Researcher: The target is a DUF4136 domain-containing protein from Bacteroidaceae, with this sequence: MKKLFFLLLLATFASCSKNDIKMLTRYNLPQNIRIDIPSDSMIVIRSSSEFDNRFKGYTDELSKIDFNKYDLAYIQGASPTGIEDFNVQWNVDTTPYELSINIKNNITTQYQIWSLAYLIAKRKNNDVVASVVYDNAIDR

The starting design is a 91-residue minibinder: SEARLRRLLGKLSKEDLERVKEFAREVVAEAGDESLEMVVFHVARNVIENIPVGGLSVGFAIFRVFPNAPISHEEFKDQLIEKIDEALAQQ

Computed backbone of the complex, before any changes:
């Protein structure tokens, strides 16, 4: 029995058989999308009606979501300097679960808006928080 | 975040603290209908670009503290100036 075949089979079953609480799947957003929530904050969208309300004006550019299986975590913010990278971690070992976003900034001044979205496993409780941290070149 | 801003302001010279106050006044006076976030950005940019020692840290910290507050442009200016006057009093 080949090790590679067995590992592929395990990954396939985990992906297909039920929602994995550790799942974090990037959801594609239109460029420069911004909705009416505070900077450096997250909302979790749990239904199609919430989705349509929050993303009014963008819905033709957005993929359909099965809200029987998923919730959508949406985060946005702005920075006074450019952004070089996002480092995103999904922590399910805590209560509440945490979406940790570390943003690597450069020293070039600019008004830089950003947004991120992820599909997460559907849950009946609203037990998700975001941690948004900026790691700029000057904080050593 | 506010504690970090206070500490960073405390490291600026008296001259540079007065410059930050001037930036706040000038930017708010010219702001018009811009969002608070944009007004705060313009102050942060001026601080970063014109205060070579400590300006980058202070400007970044200003942008972390103020843009989400449910305050007017004038309230932002007054609150920032209040923090600067606190730092000047410690000189």

Where does it sit?

Modeller: On a patch of target strands and loops, including Pro80, Thr109, Tyr111 and Tyr134 and the charged Arg34, Asp40 and Asp139, mainly using its third and fourth helices. All structures here are predicted, and every binding outcome is computed from them rather than measured.

Researcher: Does the binder mutation Phe63Tyr weaken binding?

Modeller: Yes, predicted binding falls sharply. Phe63, in helix 4, rests against the target's Ala78, Ser79, Pro80 and Tyr111. The added hydroxyl may fit poorly there, but the variant cannot be placed reliably.

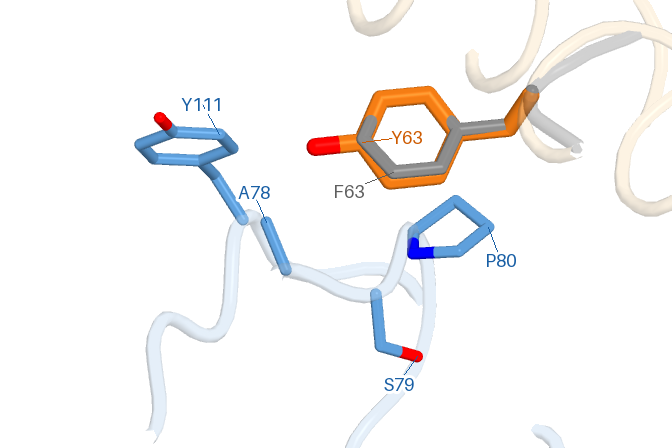
Phe63Tyr laid onto the earlier pose, with the old side chain gray, the new one orange, and target Ala78, Ser79, Pro80 and Tyr111 blue. In every panel, a dashed line is a polar contact in that particular model; the discussion ignores those that don't recur across predictions.

Researcher: I'm thinking about Phe63Thr. Worth it?

Modeller: Probably not; a large loss is predicted. The binding arrangement is again uncertain. Short, branched threonine presumably cannot cover the surface that the ring does.

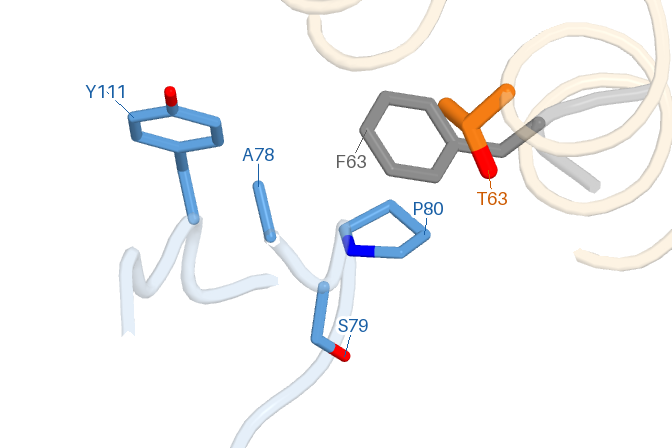
Phe63Thr beside target Ala78, Ser79, Pro80 and Tyr111.

Researcher: Does Phe41Leu outperform the starting design?

Modeller: No, it is predicted to bind far worse. Phe41, in helix 3, lies against the target's Pro80, Gln110 and Tyr111. Leucine yields no dependable placement, and the loss suggests that hydrophobicity alone cannot replace a broad, flat ring.

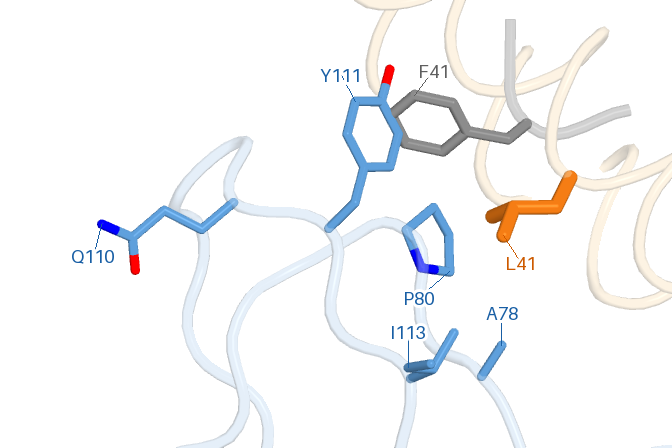
Phe41Leu with target Pro80, Gln110 and Tyr111.

Researcher: Does Glu37Asp weaken binding?

Modeller: No, predicted binding looks unaffected. Glu37, in helix 3, forms a salt bridge with target Arg34 and hydrogen bonds with Ser39 and Tyr111. The shorter aspartate only grazes Tyr111. Meanwhile, binder Arg45 gains contact with target Thr109, and binder Leu56 loses target Ile107. These contacts don't readily explain the tie, though keeping the charge may help. Glu37 stays.

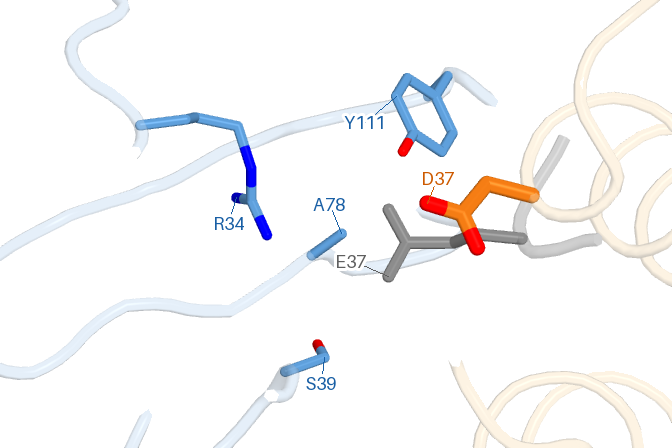
Glu37Asp with target Arg34, Ser39 and Tyr111.

Researcher: Is Ile48Ala worth making?

Modeller: Probably not; binding is predicted to drop steeply. Ile48, in helix 3, presses against target Thr109, which alanine hardly reaches. Trimming the side chain to a methyl group probably leaves a gap.

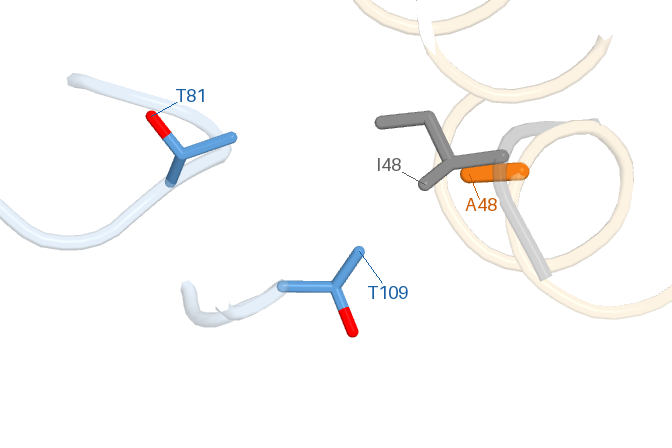
Ile48Ala near target Thr81 and Thr109.

Researcher: Does Phe63Met beat the starting design?

Modeller: No, its modelled binding is much weaker, with no trustworthy placement. Methionine is hydrophobic but flexible, and apparently cannot reproduce the ring's fit against target Pro80 and Tyr111.

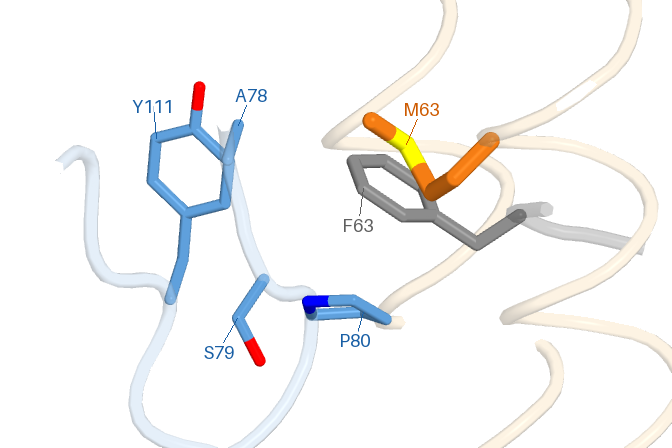
Phe63Met beside target Ala78, Ser79, Pro80 and Tyr111.

Researcher: Does Arg64Lys weaken binding?

Modeller: No, it is predicted to strengthen it. At this helix 4 position, both residues form a salt bridge with target Asp40, hydrogen-bond to Tyr134 and the Ala78 backbone, and lean on Tyr134. Elsewhere, binder Arg45 gains target Thr109, while binder Glu37 and Leu56 lose their contacts with target Ser39 and Ile107, respectively. Lysine's smaller charged tip may fit more easily, but the contacts don't settle why. This becomes the best design so far.

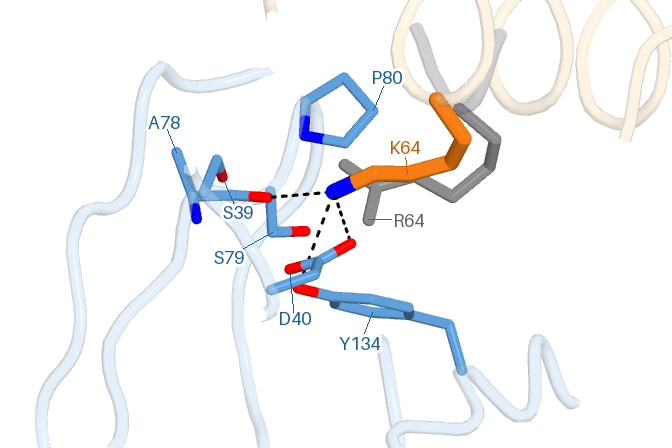
Arg64Lys with target Asp40, Ala78 and Tyr134.

Researcher: What about adding Ile48Met? Worth it?

Modeller: Probably, yes; a gain is predicted. Methionine keeps the contact with target Thr109 and also reaches Pro80, although binder Arg45 eases off Thr109. The longer, unbranched chain seems to fill this space better. Met48 is carried forward with Lys64.

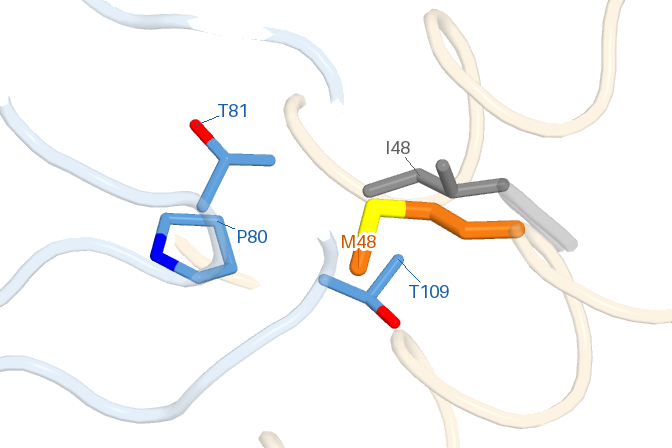
Ile48Met with target Pro80, Thr81 and Thr109.

Researcher: Does Phe41His outperform the best design so far?

Modeller: No, it underperforms badly in the predictions. Histidine retains target Tyr111 but loses Pro80 and Gln110, and binder Glu37 no longer nestles against Tyr111. A smaller, more polar ring appears to cover this patch poorly.

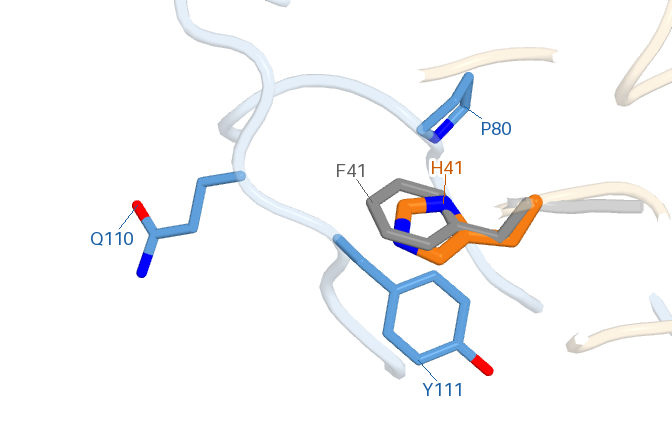
Phe41His beside target Pro80, Gln110 and Tyr111.

Researcher: Does Arg45Ala weaken binding?

Modeller: No, computed binding is about the same. At this helix 3 position, either residue only brushes target Thr109, so there is probably little to lose. Binder Phe41 gains contact with that threonine, while binder Glu49 loses its hydrogen bond to it. Arg45 stays.

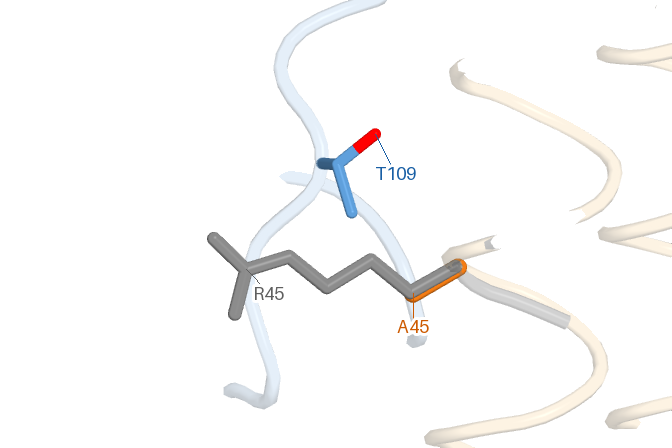
Arg45Ala near target Thr109.

Researcher: Would Lys83Leu be worthwhile?

Modeller: Not for binding; no change is expected. Neither residue makes lasting contact with the target from this spot in helix 5, which probably explains the tie. Lys83 is kept.

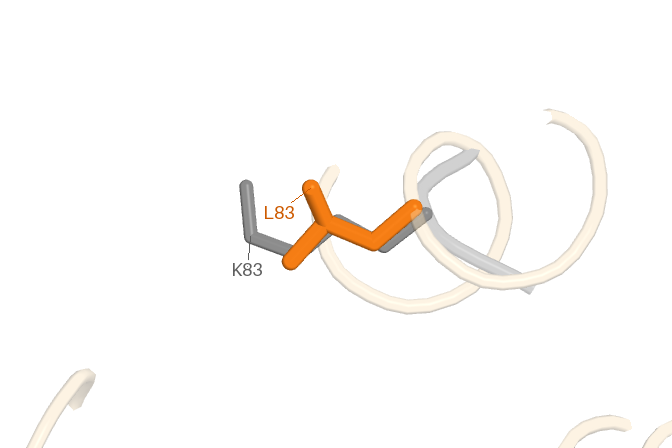
Lys83Leu, with no target residue close enough to draw.

Researcher: Does Arg4Glu bind better than the best design so far?

Modeller: No, they are predicted to perform alike. Arg4, in helix 1, forms a salt bridge with target Asp139, whereas glutamate finds no stable partner. That bridge apparently adds little, as is common when water competes for the charges. Arg4 remains.

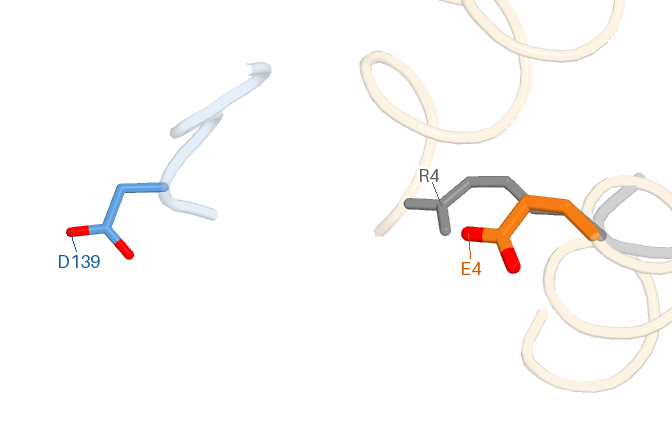
Arg4Glu near target Asp139.

Researcher: With Lys64 and Met48 in the binder, does Phe63Tyr weaken binding?

Modeller: Yes, a large loss is predicted in this trial too. Tyrosine still meets target Ala78, Ser79 and Pro80, but loses Tyr111. Its hydroxyl may shift the ring or be costly to bury.

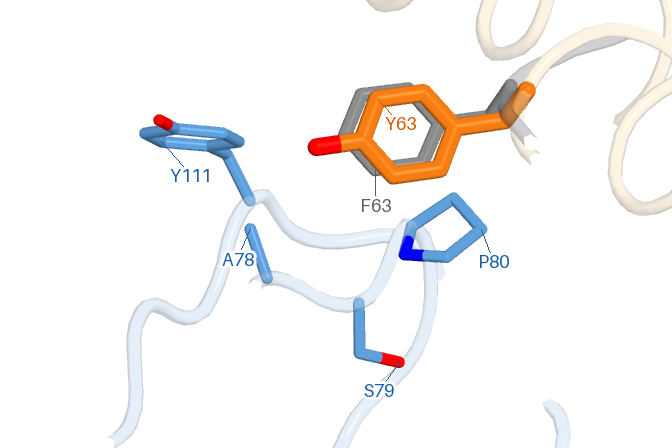
Phe63Tyr with target Ala78, Ser79, Pro80 and Tyr111.

Researcher: I'm considering Glu37Leu. Worth it?

Modeller: Probably not; expected binding falls a long way. Leucine still touches target Tyr111 but gives up the hydrogen bond to it and the salt bridge with Arg34. Aspartate also loses those bonds, yet is tolerated in the earlier trial, so negative charge or polarity may matter more than any particular bond.

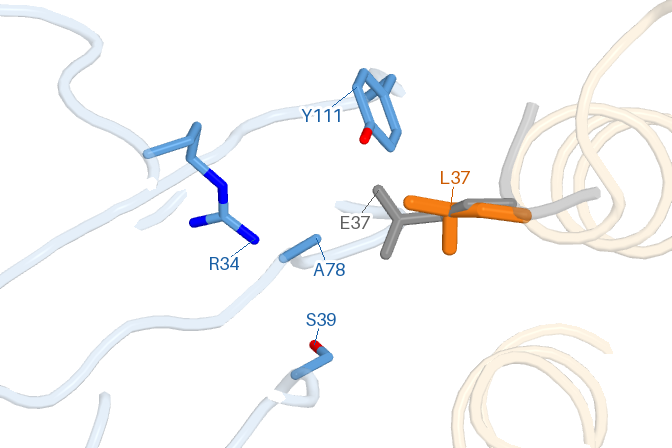
Glu37Leu with target Arg34, Ser39 and Tyr111.

Researcher: Does Met48Leu outperform the best design so far?

Modeller: No, it is predicted to bind much more weakly. Methionine sits against target Pro80 and Thr109, while leucine merely skims them and Thr81. Binder Arg45 regains contact with Thr109, and binder Glu49 loses its hydrogen bond there. Leucine's shorter, branched shape probably prevents a close fit.

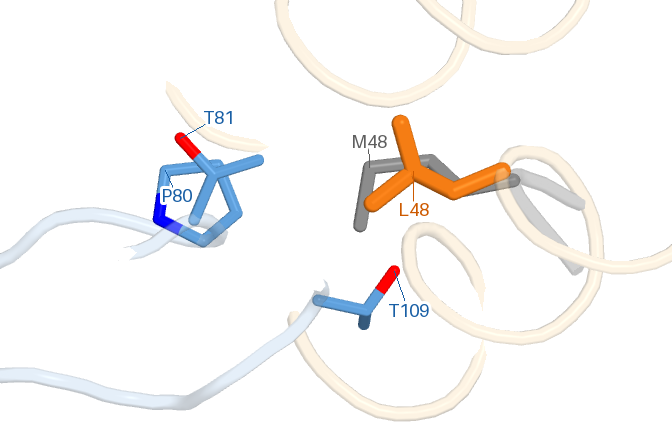
Met48Leu near target Pro80, Thr81 and Thr109.

Researcher: Does Pro67Glu weaken binding?

Modeller: No, modelled binding improves. Pro67, at the end of helix 4, has no consistent target contact. Glutamate lies against target Ser39 and hydrogen-bonds to it, and binder Leu56 recovers target Ile107. These gains seem to outweigh any repulsion from nearby target Asp40, and removing proline may also ease the helix. Glu67 is carried forward.

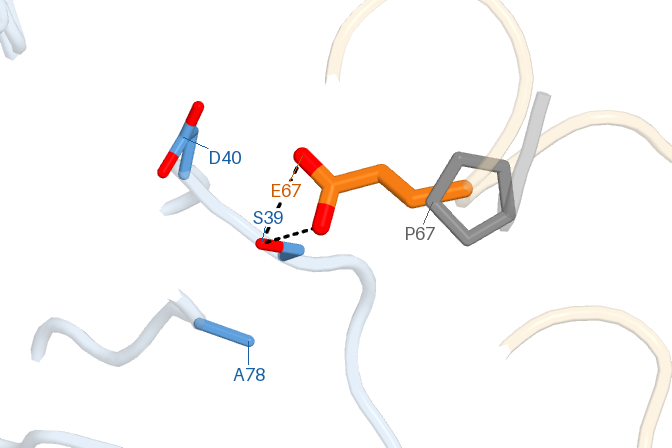
Pro67Glu with target Ser39, Asp40 and Ala78.

Researcher: Is Lys64Arg worth making in this design?

Modeller: Probably not; a large drop is predicted. Arginine makes the same kinds of contact with target Asp40, Ala78 and Tyr134, but binder Glu67 no longer packs against target Ser39. Arginine also trails lysine without Glu67, so that is unlikely to be the whole reason. Its bulkier tip may fit less well.

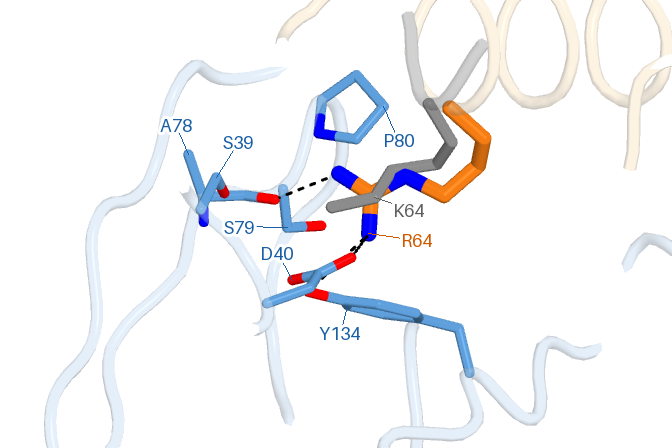
Lys64Arg with target Ser39, Asp40, Ala78 and Tyr134.

Researcher: Which design is best overall?

Modeller: The one combining Ile48Met, Arg64Lys and Pro67Glu. It is predicted to bind far better than the start, with a confidently modelled interface. Its sequence is: SEARLRRLLGKLSKEDLERVKEFAREVVAEAGDESLEMVVFHVARNVMENIPVGGLSVGFAIFKVFENAPISHEEFKDQLIEKIDEALAQQ

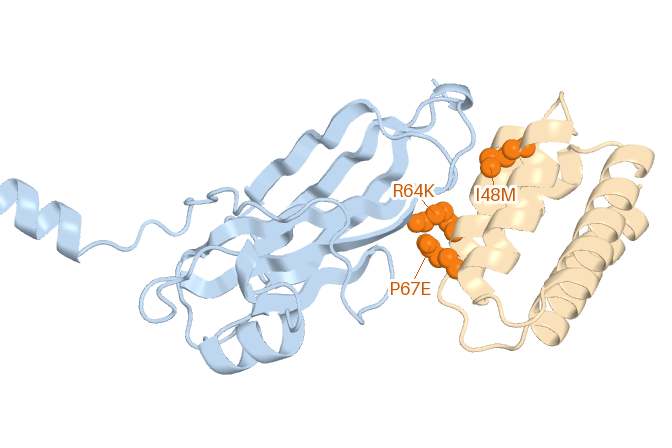
The whole final complex, with the target pale blue, the binder pale orange, and side chains that differ from the start as orange spheres.

Researcher: What does this target want from a binder?

Modeller: The predictions favor closely fitted hydrophobic side chains around target Pro80: phenylalanines at binder positions 41 and 63, both also meeting target Tyr111, and methionine at 48, reaching target Thr109. Around these, they favor lysine at 64 facing target Asp40 and Tyr134, glutamate at 67 beside target Ser39, and an acidic residue at 37 near target Arg34.

Binder positions 4, 45 and 83 tolerate the mutations tried. Binder Met38, Glu49, Leu56, Phe60 and Asn68 also contact the target, but their importance is untested. In the binder, the predictions argue against tyrosine, threonine or methionine at 63, leucine or histidine at 41, small or branched residues at 48, leucine at 37 and arginine at 64.